Nanobody mutations against a Herbiconiux PadR family regulator

The target is a PadR family transcriptional regulator from Herbiconiux, possibly a single domain of it: MEPLQRVTPPTVDVLALLLESAGPAFGLDIMKRSGRPSGTVYPILERLERQGWITSEWEEHTDTQLRRRRLYTFTPEGAAAARALLAAHPRP

The starting nanobody, numbered sequentially along the chain: EVQLLESGGGLVQAGDSLRLSCAASGRTSSIEAMGWFRQAPGKEREFVAAIRWSNGNTYYADSVKGRFTISRDNAKNTVYLQMNSLKPEDTAIYYCAAAMEFDLSLYDQEQFYAYWGQGTQVTVSS

The two are predicted to dock like this:
């Protein structure tokens, strides 16, 4: 797992929402709950996955004719790092 | 990351046809939908058409139904927009966009699309 070189407010928001989810989270839900556009959220998620903080997979047990959603889950190392990062970057 | 590159824009006469292309590169295995939006001068960007990658289903704005056709080349990660019977009101910058997920209620909203091309100009003279 690679540390983040820059910690931006959108990245902190995404990490916080993933921790709050108590398990896997849909990318569309993270976008909605953060109030940030897909063009901000999905590059952050892709980077976090590339750097080993999270993994992702397609949602199972859904009607793929109507939707196909992506689930994101912390790795154990990623979750620990995210908790430490949020403690060091308190939010108002 | 995904890069999108549009091509095929230009100046045409009303009634003409034009075919736009959008080639996707990078981490393209994560793409679940691709679409076209357009922005006319002084207007907000609007949905034109989308294609769902996994099943090939297509979706169109009412203003272009019957005139425009979106299609894909499965092997090349490329989508096309065939625009027939062009009208001056079709004049706009056309943007290709890619979404990492699909939802039948969201595909026509620009916030749904994570990656965008730089746009290609289509000008239809009367």
């Amino acid at each position: 797992m690679e540390p983040l070189q820059r910690v931006t407010p959108p990245t902190v928001d995404v990490l916080a929402l993933l921790l709050e989810s108590a398990g896997p989270a849909f990318g569309l839900d993270i976008m909605k709950r953060s109030g940030r556009p897909s063009g901000t959220v999905y590059p952050i998620l892709e980077r976090l996955e590339r750097q080993g903080w999270i993994t992702s997979e397609w949602e199972e047990h859904t009607d793929t004719q109507l939707r196909r959603r992506r689930l994101y889950t912390f790795t154990p190392e990623g979750a620990a790092a995210a908790r430490a990062l949020l403690a060091a970057h308190p939010r108002p | 990351e995904v890069q999108l590159l549009e091509s095929g824009g230009g100046l045409v006469q009303a009634g003409d046809s034009l075919r736009l292309s959008c080639a996707a590169s990078g981490r393209t295995s994560s793409i679940e939908a691709m679409g076209w939006f357009r922005q006319a001068p002084g207007k907000e960007r609007e949905f034109v058409a989308a294609i769902r990658w996994s099943n090939g289903n297509t979706y169109y704005a009412d203003s272009v139904k019957g005139r425009f056709t979106i299609s894909r080349d499965n092997a090349k990660n490329t989508v096309y927009l065939q625009m027939n019977s062009l009208k001056p009101e079709d004049t706009a910058i056309y943007y290709c966009a890619a979404a990492m997920e699909f939802d039948l209620s969201l595909y026509d909203q620009e916030q749904f699309y994570a990656y965008w091309g730089q746009g290609t100009q289509v000008t239809v003279s009367s």

All structures and binding effects described here are computed predictions, not measurements.

The first candidate mutates two CDR3 residues of the binder, E to A at position 101 and Y to H at position 115. E101 nestles among target G27, L28, Y42, R69 and R70, hydrogen bonding to Y42 and the nearby backbone. Y115 rests on target P43 and bonds to E46. The modelled interface deteriorates. H115 keeps its bond, but A101 touches only target L28, which suggests that alanine is too small for this site.

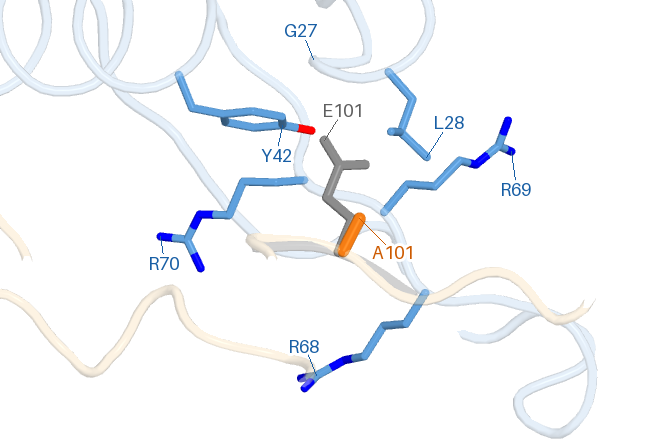
E to A at position 101 near target G27, L28, Y42 and R70, with the old side chain gray, the new one orange and target residues blue. These views use one predicted model apiece and draw its polar contacts as dashes; the description keeps to bonds found in a majority of the models.

The next candidate has E to D at position 32, F to L at 102 and F to Q at 112. In CDR1, E32 lies against target W58 and forms a salt bridge with R68. F102 contacts target L66 and pairs backbones with R68, while F112 contacts L28 and bonds to S38. This combination underperforms the parent sequence in silico. The shorter D32 loses the salt bridge, L102 loses its backbone pairing and Q112 leaves target L28, so several losses may contribute.

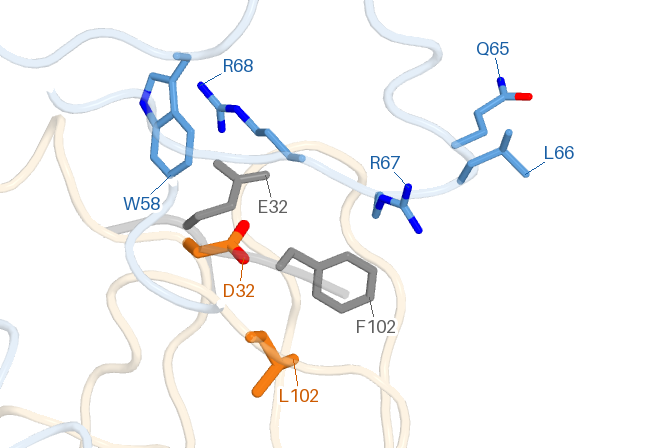
E to D at position 32 and F to L at 102, near target W58, L66 and R68.

Another candidate combines S to A at position 54, F to V at 102 and A to G at 114. S54, in CDR2, grazes target R68, F102 lies along L66 and R68, and A114 sits against S38 and Y42. Predicted binding is far weaker, and no reliable binding geometry emerges. Smaller side chains and a flexible glycine might loosen CDR3, though there are no contacts to check this against.

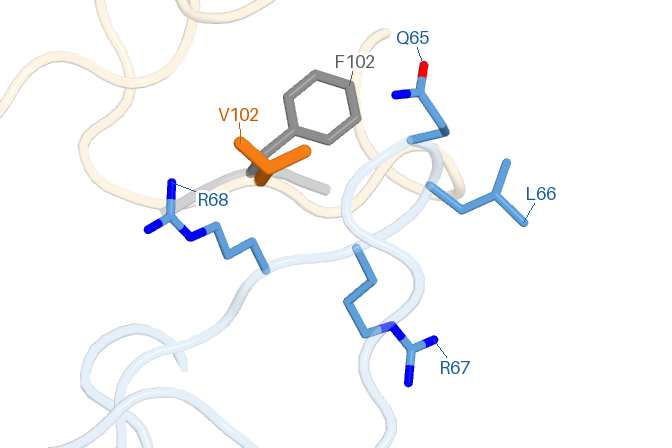
F to V at position 102, beside target Q65 to R68.

Two neighbouring mutations follow, Q to E at position 111 and F to Q at 112. Both original residues hydrogen bond to target S38 through their backbones, and F112 also touches L28. The candidate scores above the parent sequence and replaces it, so both mutations carry forward. E111 retains a bond to target S38, Q112 only brushes that residue, and binder F102 loses contact with target L66. These contacts do not explain the gain.

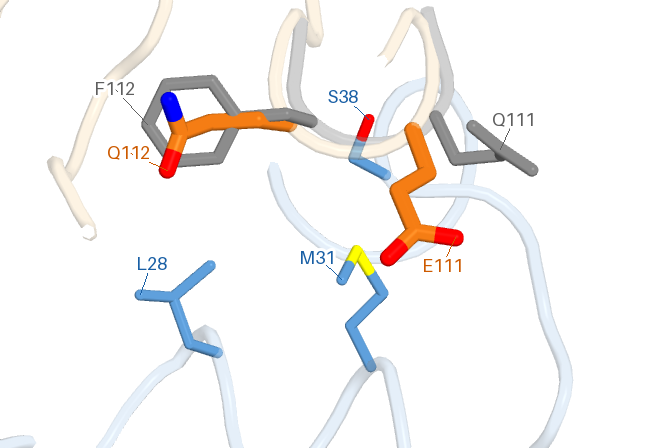
Q to E at position 111 and F to Q at 112, near target L28, M31 and S38.

On this background come S to R at position 30, R to V at 52 and L to Y at 106. S30 lightly touches target W58 and R70, R52 bonds to the backbone of T64, and L106 skims K32. Predicted binding is weaker. R30 reaches target E49 and S56, and Y106 leans on K32, but V52 has no lasting target contact. That loss, or the positive charge of R30 beside target R70, may outweigh the additions.

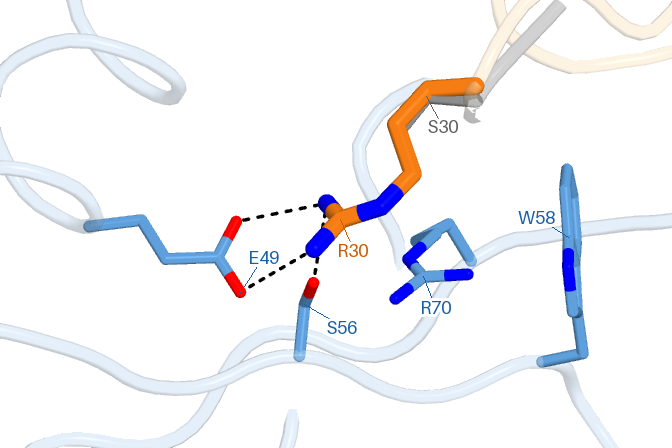
S to R at position 30, among target E49, S56, W58 and R70.

Within CDR3, a candidate makes L to Y at position 104 and Y to L at 113. L104 lies against target L66 and pairs with its backbone, while the backbone of Y113 bonds to S38. It scores far below the parent sequence, and the binder cannot be placed with confidence. One possibility is that replacing Y113 disturbs the loop's shape, but the two mutations cannot be separated.

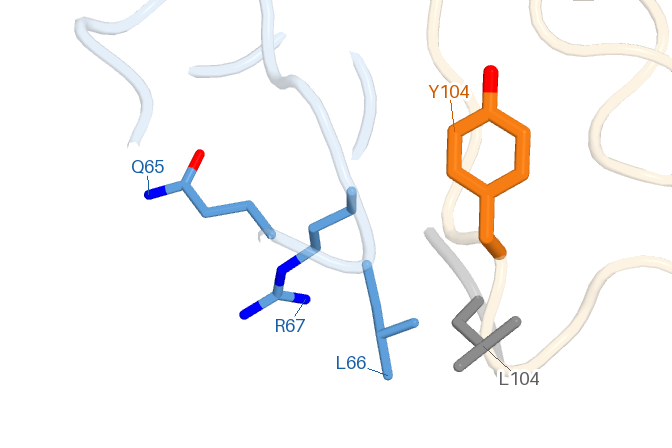
L to Y at position 104, beside target Q65, L66 and R67.

Serine enters twice in the next candidate, as F to S at position 102 and A to S at 114. F102 pairs backbones with target R68, and A114 touches S38 and Y42. The modelled interface deteriorates sharply, leaving no dependable pose. Both mutations make a nonpolar position polar, which may remove packing that supports CDR3.

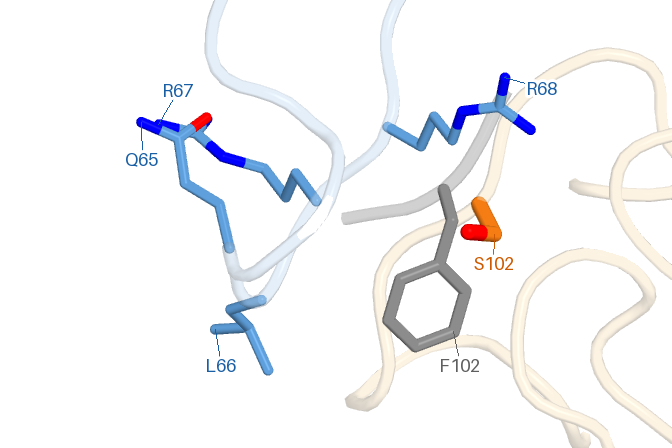
F to S at position 102, alongside target Q65 to R68.

The following pair is N to R at position 57 and M to F at 100. N57 has marginal contact with target Q65, and M100 rests on Y42. In silico, the candidate underperforms by a wide margin. R57 and F100 keep much the same partners, so the contacts offer no clear reason. A rigid ring may fit beside target Y42 less well than flexible methionine.

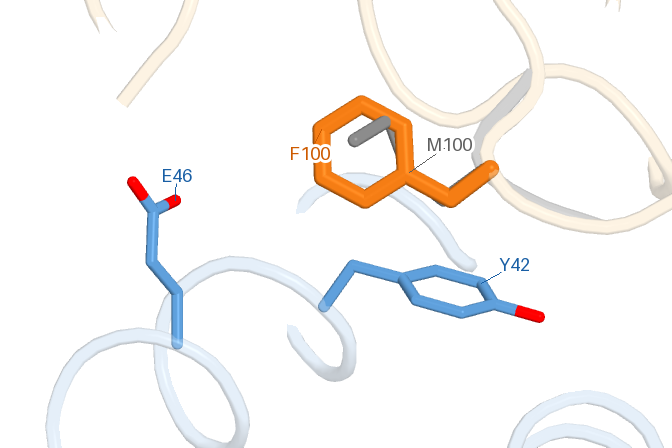
M to F at position 100, near target Y42 and E46.

Next are L to R at position 104 and E to A at 111. L104 contacts target L66 and its backbone, while E111 bonds to S38. The result scores below the parent sequence. Both new residues preserve these contacts, and binder D103 gains one with target R67. Charge may be the cause, since the binder adds an arginine and loses an acid while facing an arginine-rich target loop.

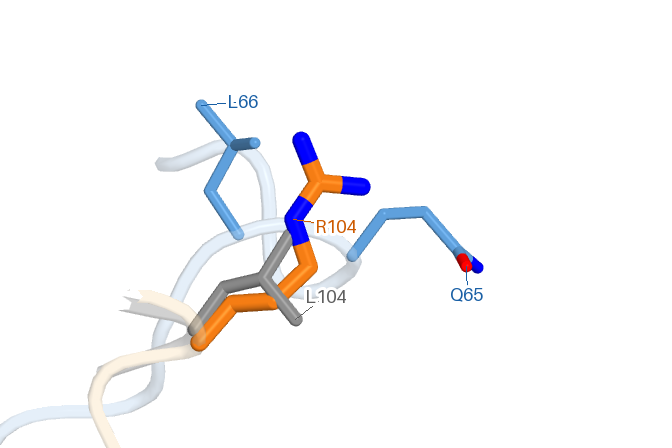
L to R at position 104, next to target Q65 and L66.

A further candidate carries N to H at position 55, E to D at 111 and Y to S at 115. N55 brushes target T64 and Q65, E111 bonds to S38, and Y115 covers P43. Predicted binding is much weaker, with no trustworthy placement of the binder. Removing the ring at 115 could cost packing on the target helix, although the other mutations may matter too.

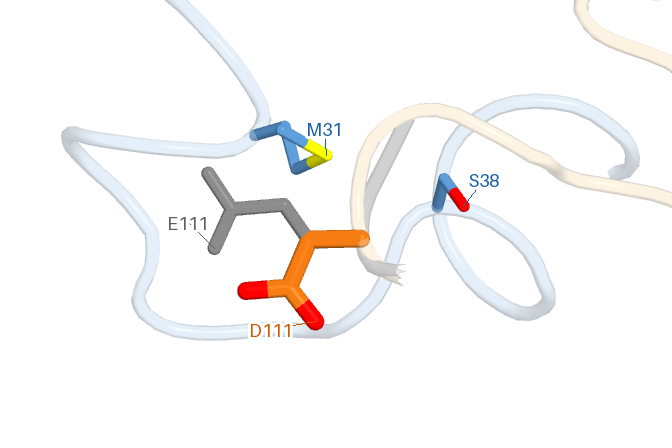
E to D at position 111, near target M31 and S38.

L to R at position 104 returns, now with S to F at 30 and L to F at 106. L104 lies on target L66, S30 grazes W58 and R70, and L106 grazes K32. The candidate falls far below the parent sequence in silico. R104 holds its contacts and F30 meets target R70, but F106 finds no stable partner and binder E32 leaves target W58. F30 may crowd its neighbours without offering a hydrogen bond to this polar patch.

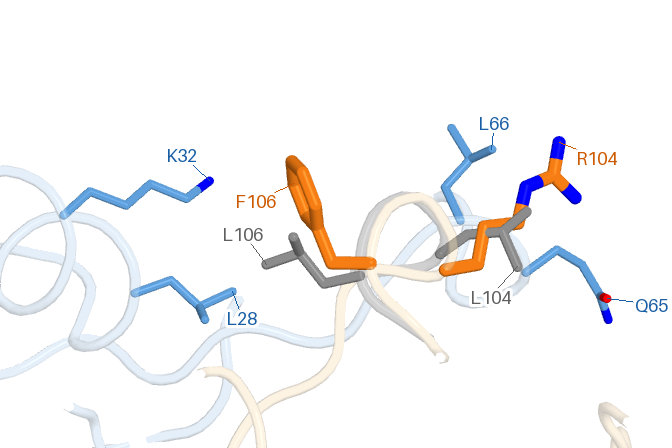
L to R at position 104 and L to F at 106, with target L28, K32, Q65 and L66.

Another set is R to I at position 52, Y to D at 59 and Y to L at 113. R52 bonds to the backbone of target T64, Y59 skims Q65, and Y113 bonds to S38. The modelled interface deteriorates greatly, despite a new salt bridge from binder D103 to target R67. L113 keeps its backbone bond, I52 cannot replace the arginine's hydrogen bond, and D59 is out of steady contact. The lost tyrosines may also have supported the binder's own structure.

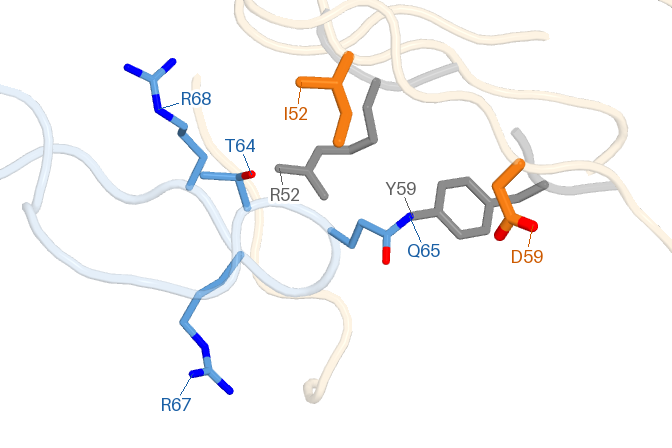
R to I at position 52 and Y to D at 59, near target T64, Q65, R67 and R68.

The next mutations are S to Q at position 54, Y to F at 59 and L to W at 106. S54 sits against target R68, while Y59 and L106 lightly touch Q65 and K32, respectively. This candidate scores well below the parent sequence. W106 spreads over target M31 and K32, but Q54 and F59 withdraw from their partners and binder E32 loses target W58. The added bulk may gain local contact at the expense of the fit elsewhere.

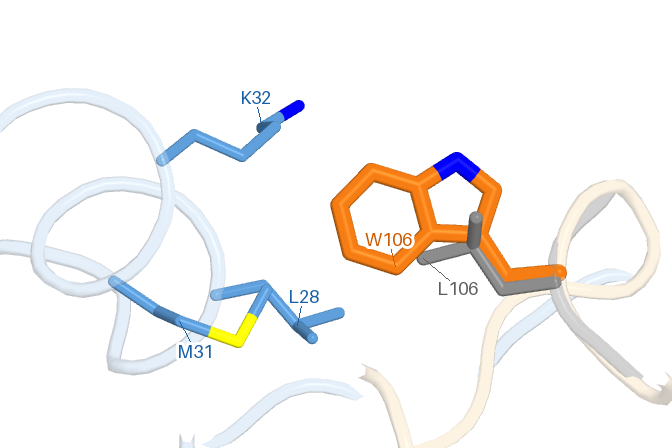
L to W at position 106, by target L28, M31 and K32.

A candidate then combines S to Y at position 30, E to F at 101 and L to D at 104. S30 grazes target W58 and R70, E101 hydrogen bonds within the site around G27, L28, Y42 and R70, and L104 lies along L66. Predicted binding is stronger, and all three mutations enter the parent sequence. The binder shifts, with F101 settling among target G27, L28, M31, Y42, L45 and Y72. Y30 bonds to target E49 and R70, while D104 only brushes R67. Binder R27 gains bonds to target Y42 and E46, and binder E32 trades its R68 salt bridge for a bond to the R70 backbone. A ring in a largely hydrophobic pocket and a hydroxyl at a charged patch plausibly help, though neither is tested alone.

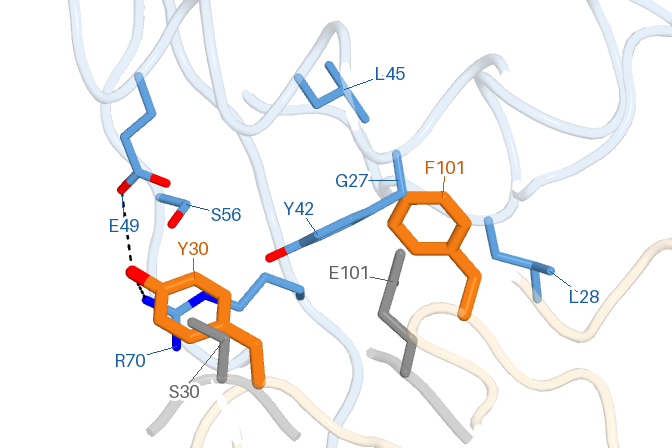
E to F at position 101 and S to Y at 30, among target G27, L28, Y42, L45, E49 and R70.

From this parent sequence come F to R at position 101 and A to K at 114. F101 occupies the pocket around target L28, M31 and L45, and A114 abuts S38. The candidate underperforms heavily in silico and yields no convincing pose. Arginine would probably bury a charge among nonpolar side chains, and lysine may be too long for position 114.

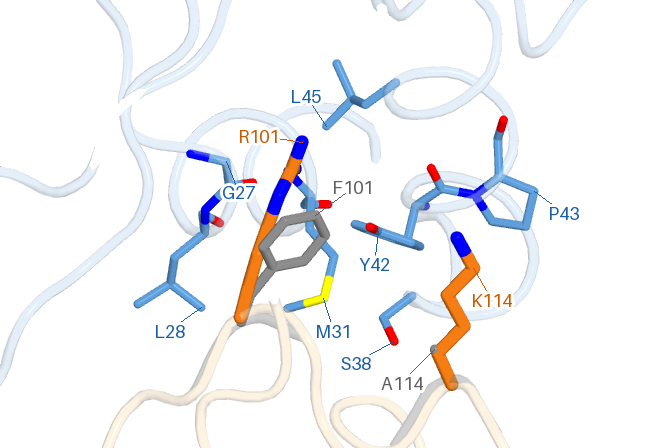
F to R at position 101 and A to K at 114, overlaid on the parent pose near target L28, M31, S38 and Y42.

Another candidate has F to L at position 102, D to F at 103 and A to D at 114. F102 now only skims target L28, D103 touches L28 and forms a salt bridge with K32, and A114 abuts S38. Predicted binding is far weaker, and the binder's position is uncertain. Phenylalanine cannot supply that salt bridge, and the other mutations may disturb the loop.

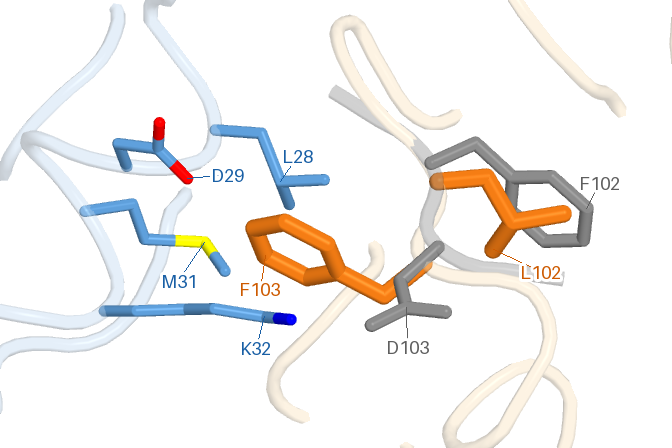
D to F at position 103 and F to L at 102, overlaid on the parent pose near target L28, D29, M31 and K32.

The best design carries Y30, F101, D104, E111 and Q112. It scores far above the starting nanobody and has a confidently predicted interface: EVQLLESGGGLVQAGDSLRLSCAASGRTSYIEAMGWFRQAPGKEREFVAAIRWSNGNTYYADSVKGRFTISRDNAKNTVYLQMNSLKPEDTAIYYCAAAMFFDDSLYDQEEQYAYWGQGTQVTVSS

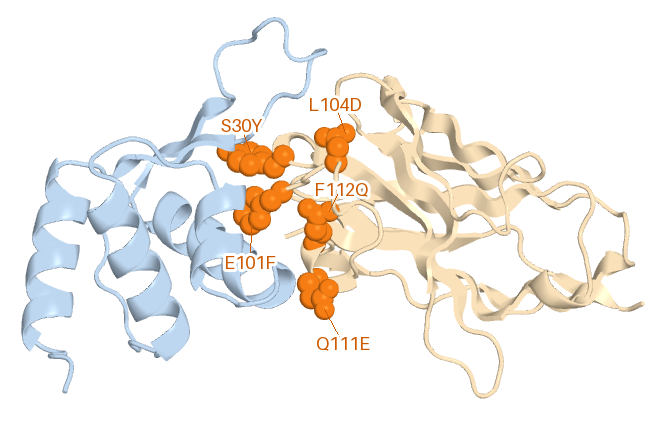
The final complex, with the target pale blue, the binder pale orange and side chains that differ from the start as orange spheres.

For this target, the predictions favor an aromatic ring at binder position 101, filling the pocket lined by target L28, M31, Y42, L45 and Y72, with binder M100 and Y115 also against Y42. Around it they favor matched polar partners: binder R27 with target E46 and E49, Y30 with E49 and R70, E32 with the R70 backbone, and D103 with K32. Binder positions 111 and 112 hold target S38 through their backbones, while CDR2 lies along target L66 and R67.

The predictions also favor keeping F102, Y113 and a small alanine at 114, since every candidate replacing one of them scores below its parent. Choices to avoid include alanine or arginine at 101, arginine at 104, aromatics at 106 and branched nonpolar residues at 52. Every candidate contains several mutations, so these preferences remain inferences from combinations.